Biochemist: This site mixes greasy side chains with charged ones, across helices and strands. How does a binder cover the former while satisfying the latter? Our target is the acetolactate synthase small subunit C-terminal domain-containing protein from Bacteroidales bacterium Barb6.

Its sequence is: MDDELIHQELALYKLATDKIMEHGSIEYLIRKYNIRVLEVSNDCVVFLKAGHYAETQGLFNELAEKIGVLQFIRSGRIAITKSKVERLSDMLAQREEMKQEQL

The starting minibinder, 77 residues long, is: SKKKKLKKAKKALKKGLKLFQSLAKRVGASERVKRLIKKFKKLVKNADSDKEMKRAKKQEKPIMIEILGEIAKAQNQ

Folding the sequences together gives this model.
Amino acid sequence: MDDELIHQELALYKLATDKIMEHGSIEYLIRKYNIRVLEVSNDCVVFLKAGHYAETQGLFNELAEKIGVLQFIRSGRIAITKSKVERLSDMLAQREEMKQEQL
Amino acid sequence: SKKKKLKKAKKALKKGLKLFQSLAKRVGASERVKRLIKKFKKLVKNADSDKEMKRAKKQEKPIMIEILGEIAKAQNQ
Repeated sequence: MDDELIHQELALYKLATDKIMEHGSIEYLIRKYNIRVLEVSNDCVVFLKAGHYAETQGLFNELAEKIGVLQFIRSGRIAITKSKVERLSDMLAQREEMKQEQL
Repeated sequence: SKKKKLKKAKKALKKGLKLFQSLAKRVGASERVKRLIKKFKKLVKNADSDKEMKRAKKQEKPIMIEILGEIAKAQNQ
């Protein structure tokens, strides 16, 4: 049933501004992960990444390794159907019905 | 030696300049950021002493904040 859903999560990453300057990889990471810059201050910068778990976790791993991460928060996965089915509950009910028919 | 340390410091500043230029290209930087980068480029090019290297170094953080701020604004339009 995973091919019937579009799923994403949001993740926020707080970094120390001074650490960004110490490492030249920030341009590469913004490009590679399609990062949004939400806040910039003298002390910290906040990035947002929307994506699958592997993408948001991958960005955290690289940021932690290369720059350091002060705070990492994720929303948890949200999902919507690919089809014209209006409600996710209706799609899940159909999925359970199909499983029972196969058994 | 002090000559070697100054060469290293200048190389680091040139790396910072290239980073700023790369980031500014991605966002289509404003005239303000372009002027800041041009000024920084002059500081780096003309830096020959420890004092001049430190003066240039102090400008890196404010310039990065400006560039990242412009990226944030461009991404929210």

Structural biologist: Every structure and binding effect here is computed, and none is measured. Each round mutates the best design so far and is judged against it.

Biochemist: Does L68V tend to improve or spoil predicted binding?

Structural biologist: It tends to spoil it. Binder L68, in helix 3, rests against target V40 and V45. With valine there is no reliable pose, perhaps because the shorter side chain cannot reach that hydrophobic patch.

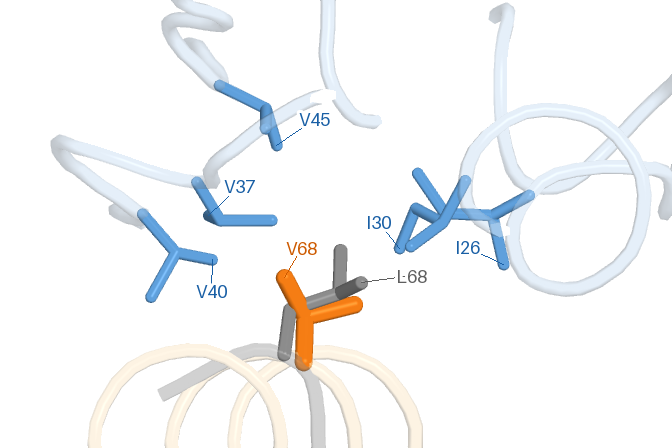
L68V near target V37, V40 and V45, with the old side chain gray, the new one orange and target residues blue. In every panel, a dashed line is a polar contact in that particular model; the description keeps to bonds found in a majority of the models.

Biochemist: Before I order I65Y/Q75M, is it expected to hurt binding?

Structural biologist: Yes, badly. In helix 3, binder I65 touches target T17 and V40, while binder Q75 lies against target R36 and hydrogen-bonds to the backbone of I35 and V37. The variant cannot be placed confidently. Methionine lacks glutamine's hydrogen-bonding amide, but either mutation could be responsible.

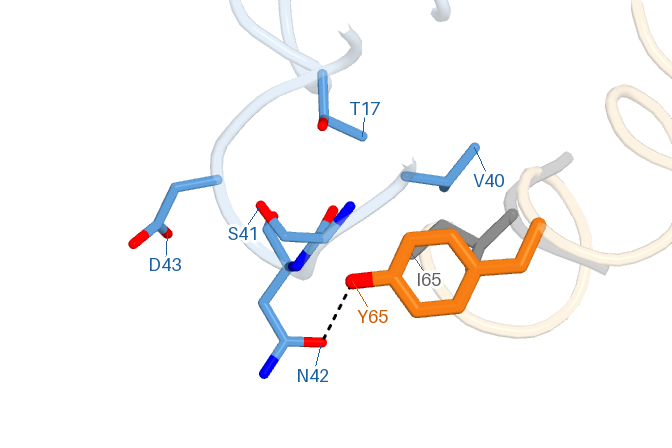
I65Y with target T17, V40 and N42.

Biochemist: True or false: L23I/Q75Y would outperform the best design so far.

Structural biologist: False, it is predicted to underperform. Binder L23, in helix 1, leans on target E27, and the variant has no dependable pose. Tyrosine may fail to reproduce binder Q75's bonds to the target backbone, though the two effects cannot be separated.

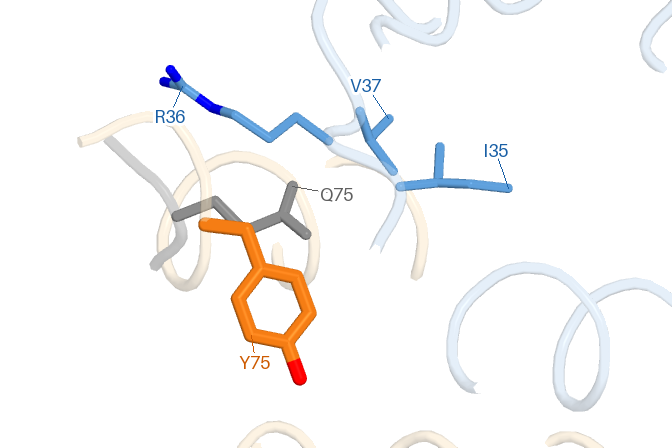
Q75Y, overlaid on the earlier design's pose, with target I35, R36 and V37.

Biochemist: Does R26D improve or spoil the modelled binding?

Structural biologist: It seems to do neither. Binder R26, in helix 1, forms a salt bridge with target E27 but sits near the positive target R31. Aspartate reverses this, pairing with R31 and facing E27's like charge, while binder S22 gains a hydrogen bond to E27. The exchanges plausibly cancel.

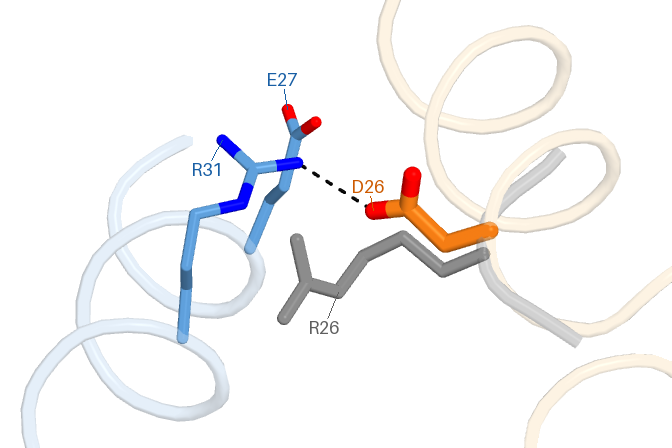
R26D with target E27 and R31.

Biochemist: Before R26H goes on the order sheet, does it hurt?

Structural biologist: No, it is predicted to be essentially neutral. Histidine stays against target R31, giving up both the salt bridge to target E27 and the repulsion from R31.

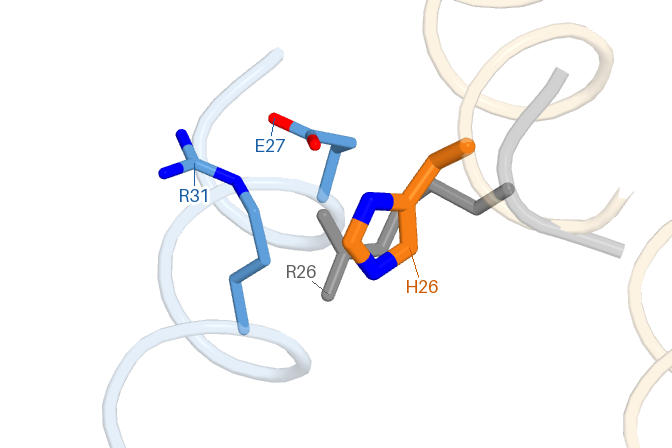
R26H with target E27 and R31.

Biochemist: True or false: I65Q would beat the best design so far.

Structural biologist: False, the prediction is a tie. Glutamine still touches target T17 and V40, and binder M64 now reaches T17 too. Binder K61 trades its links to target D18 and N42 for a salt bridge with target D43, apparently at little cost.

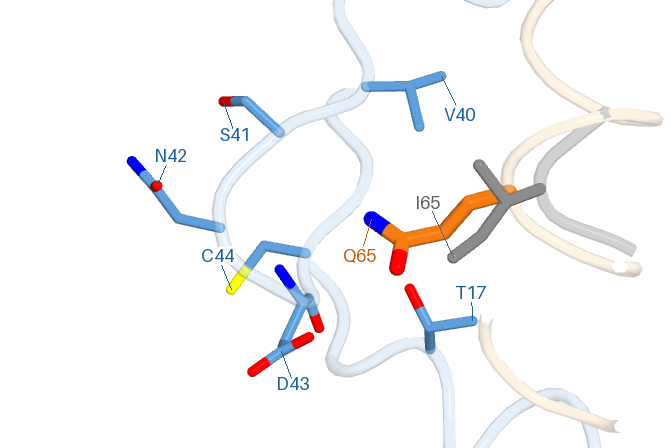
I65Q with target T17, V40, N42 and D43.

Biochemist: Which way does L23K/Q75L move predicted binding?

Structural biologist: Sharply down, and no trustworthy pose emerges. Lysine adds charge where binder L23 met target E27, and a leucine side chain cannot hydrogen-bond to the target's strand as binder Q75 did. Either change might account for it.

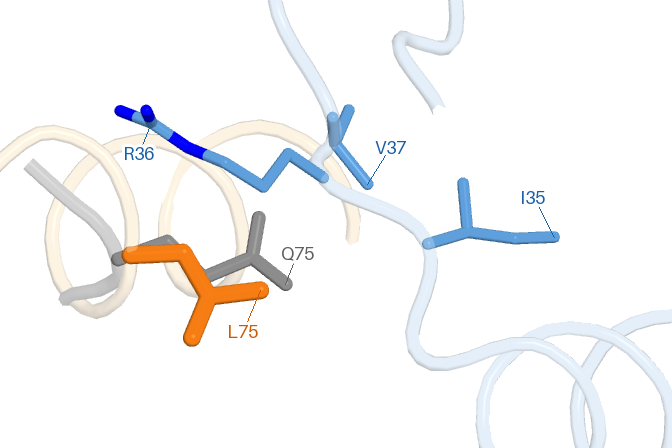
Q75L, overlaid on the earlier design's pose, with target I35, R36 and V37.

Biochemist: If I order L19N, should I expect binding to suffer?

Structural biologist: No, it computes as about neutral. Binder L19, in helix 1, only grazes target G24, I26 and E27, so there is probably little to lose. Asparagine makes no lasting contact, and binder I71 slips off target V37.

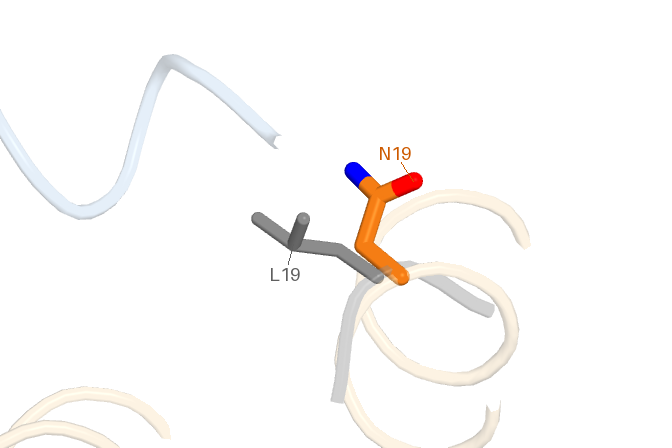
L19N, with the old binder overlaid on the new pose and no target residue near enough to draw.

Biochemist: True or false: R26W would come out ahead.

Structural biologist: False, the two are predicted to tie. Tryptophan gives up the salt bridge to lie against target I30 and R31. Hydrogen bonds appear from binder S22 to target E27 and from binder N76 to the backbone of target V37, without net benefit.

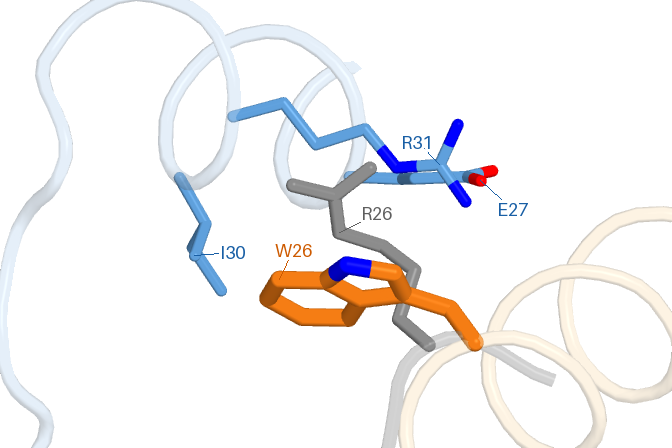
R26W with target E27, I30 and R31.

Biochemist: Could you tell me whether E60R helps or harms?

Structural biologist: Neither, by the prediction. Glutamate and arginine at this helix 3 position both touch target M21, which suggests that charge matters little there. We still hold the starting design.

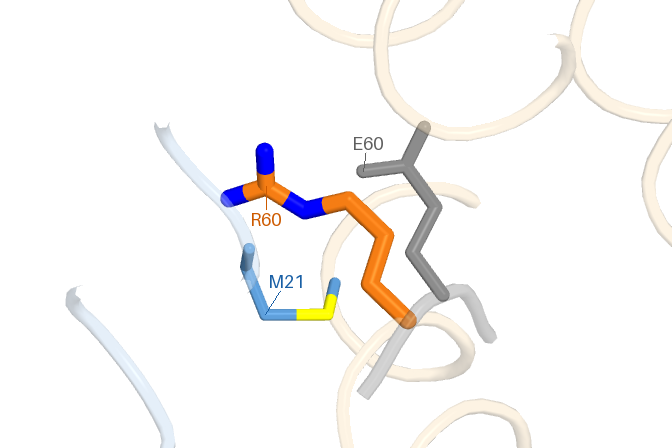
E60R with target M21.

Biochemist: Before I order M64L, does it hurt binding?

Structural biologist: No, it is predicted to help greatly. In helix 3, methionine touches target M21, whereas leucine reaches both I20 and M21. Binder I65 also shifts from target T17 to S41. The branched, less flexible leucine probably fits this hydrophobic stretch of helix more snugly. M64L is carried forward.

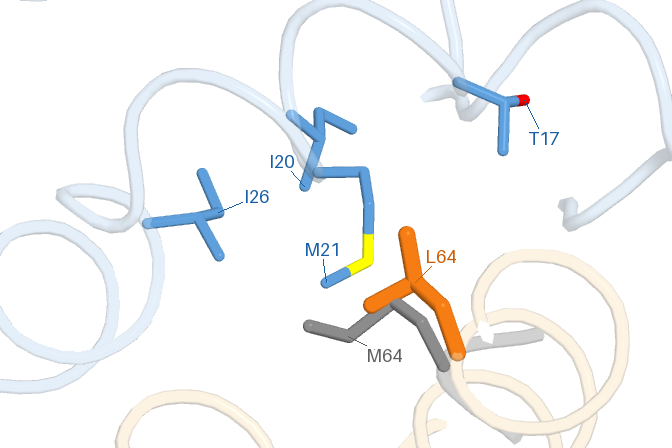
M64L with target T17, I20, M21 and I26.

Biochemist: True or false: K61S/A72I would outperform that design.

Structural biologist: False, it is predicted to fall far behind. Binder K61, in helix 3, touches target T17, forms a salt bridge with D18 and hydrogen-bonds to the backbone of N42; serine merely brushes T17. Isoleucine extends binder position 72 from target V37 to L38 and E39, while binder R26 leaves target E27. Losing the lysine's polar bonds is a plausible cause, though not isolated.

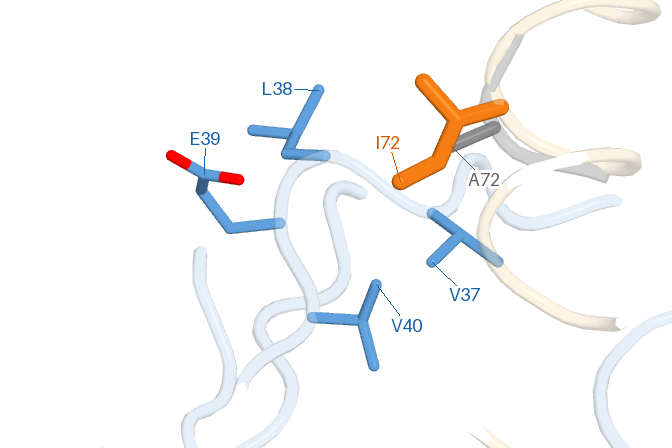
A72I with target V37, L38, E39 and V40.

Biochemist: Does F20W/L68M tend to improve or spoil things?

Structural biologist: It spoils predicted binding severely. Binder F20, in helix 1, sits against target M21, and binder L68 against target V40 and V45. The variant has no convincing pose. These hydrophobic contacts may depend on shape, but I cannot divide the blame.

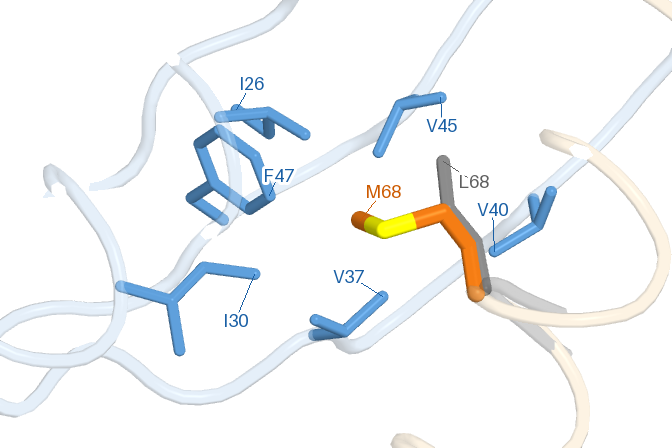
L68M with target V37, V40, V45 and F47.

Biochemist: Would ordering I65Q/A72I cost me any binding?

Structural biologist: Yes, binding is expected to suffer. Glutamine keeps target V40 and S41 but loses N42, and isoleucine spreads from target V37 through V40. Binder K61 loses its hydrogen bond to target N42, and binder R26 its contact with target E27. Suspicion falls on A72I, although I65Q's earlier tie comes from a design without M64L.

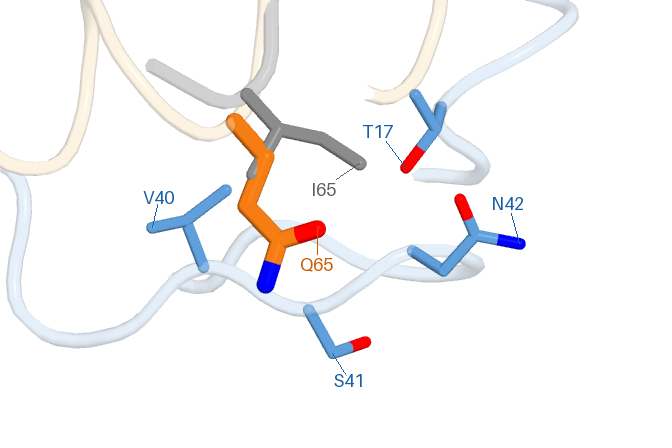
I65Q with target T17, V40, S41 and N42.

Biochemist: True or false: R26W/I71Y would beat the best design so far.

Structural biologist: False, its predicted binding is much weaker. Binder position 26 moves from target E27 and I30 to E27 and R31. In helix 3, tyrosine settles against target V37, which binder I71 only skims. These contacts do not explain the drop.

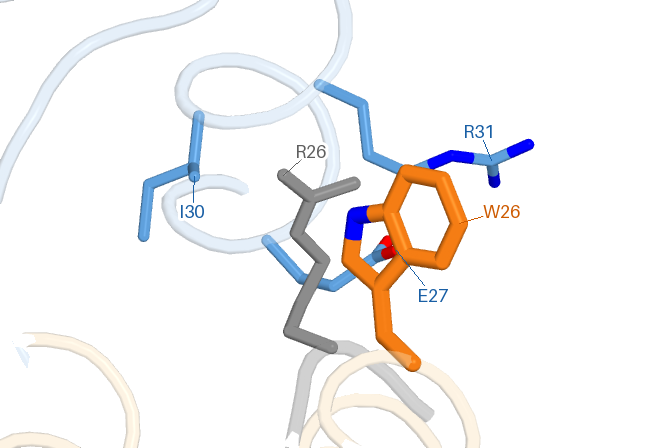
R26W with target E27, I30 and R31.

Biochemist: Is L64Q/N76E likely to improve or spoil binding?

Structural biologist: It is predicted to spoil it badly, leaving no reliable pose. Glutamine puts a polar group where binder L64 covers target I20 and M21, and glutamate replaces binder N76, which hydrogen-bonds from helix 3 to target R36. I suspect the lost leucine, though both may contribute.

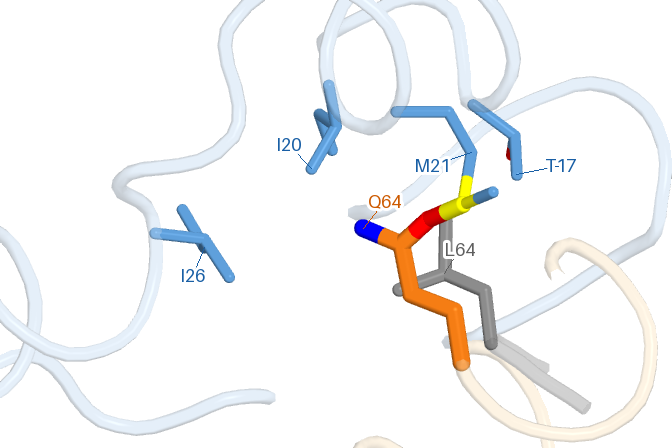
L64Q with target T17, I20, M21 and I26.

Biochemist: Before I put I65V/G69K on the order sheet, does it hurt?

Structural biologist: No, predicted binding improves. Valine keeps target V40 while letting go of S41 and N42. One helical turn along, lysine lies against that same V40, which glycine hardly reaches. Lysine offers a long aliphatic stem and favors helix more than glycine does, but neither mutation can claim the gain alone. Both are carried forward.

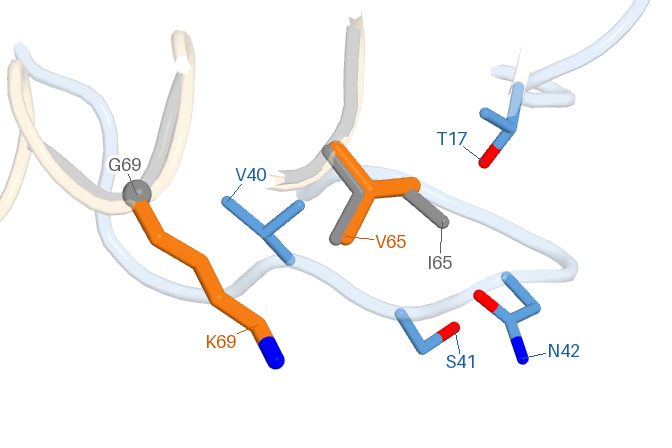
I65V/G69K with target T17, V40, S41 and N42.

Biochemist: True or false: L19Q/L23W would outperform this version.

Structural biologist: False, it is expected to underperform. Binder L19 now rests on target G24, which glutamine only grazes. Tryptophan adds target I26 to its E27 contact, and binder K61 gains target M21. However, binder F20 loses M21 and binder S22 loses E27, so the large ring may be displacing its neighbors, though the glutamine could also matter.

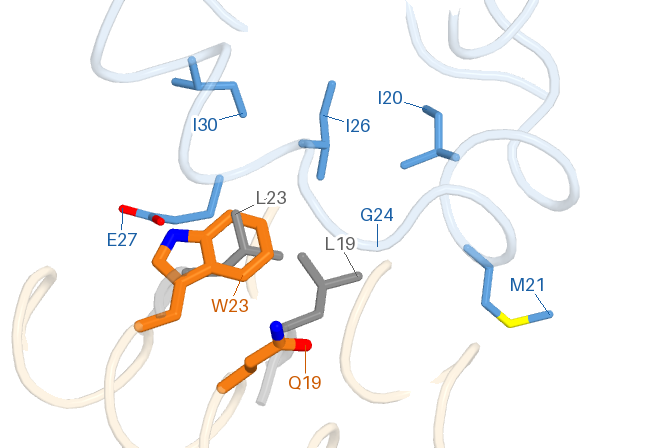
L19Q/L23W with target M21, G24, I26 and E27.

Biochemist: Does A72R/A74I tend to improve or spoil predicted binding?

Structural biologist: It tends to improve it, and both mutations are kept. Alanine at binder position 72 touches only target V37. Arginine also lies along target L38, hydrogen-bonds to its backbone and forms a salt bridge with target E39, polar bonds that an isoleucine side chain cannot offer. Binder K15 gains a hydrogen bond to the backbone of target E22. Binder position 74 has no steady contact before or after, so arginine is the likelier contributor, though it is not tested alone.

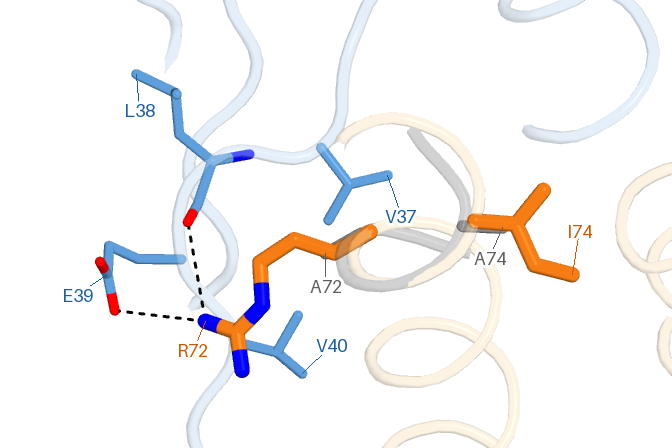
A72R/A74I with target V37, L38, E39 and V40.

Biochemist: Which design is best overall?

Structural biologist: The one carrying M64L/I65V/G69K/A72R/A74I. It is predicted to bind far better than the start, with a confidently modelled interface.

Its sequence is: SKKKKLKKAKKALKKGLKLFQSLAKRVGASERVKRLIKKFKKLVKNADSDKEMKRAKKQEKPILVEILKEIRKIQNQ

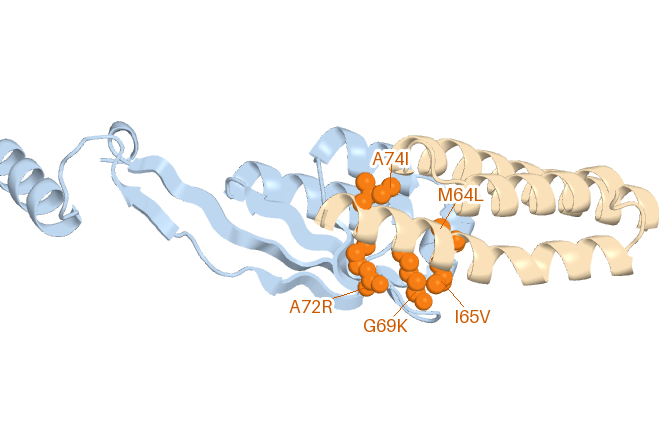
The final complex, with the target pale blue, the binder pale orange and side chains that differ from the start as orange spheres.

Biochemist: So what does this target want from a binder?

Structural biologist: The predictions favor a closely fitted hydrophobic center on helix 3, with binder L64 on target I20 and M21, and binder L68 on target V40 and V45. Single mutations support both leucines. Binder V65 and K69, favored as a pair, also meet target V40, while from helix 1 binder F20 covers target M21 and binder L23 covers target I26 and E27.

Around that center, they favor long polar side chains that reach the target's backbone and acidic groups: binder K61 for target D18 and N42, binder R72 for target L38 and E39, and binder Q75 for target I35 and V37. That evidence comes from paired mutations, so it is less certain. Binder positions 26 and 60 tolerate even charge reversal in the starting design.

The predictions argue against shortening binder L68 to valine and, more tentatively, against a polar residue at binder position 64, isoleucine at 72, tryptophan at 20 or 23, tyrosine at 71, or giving up the hydrogen bonds made by binder K61 and Q75.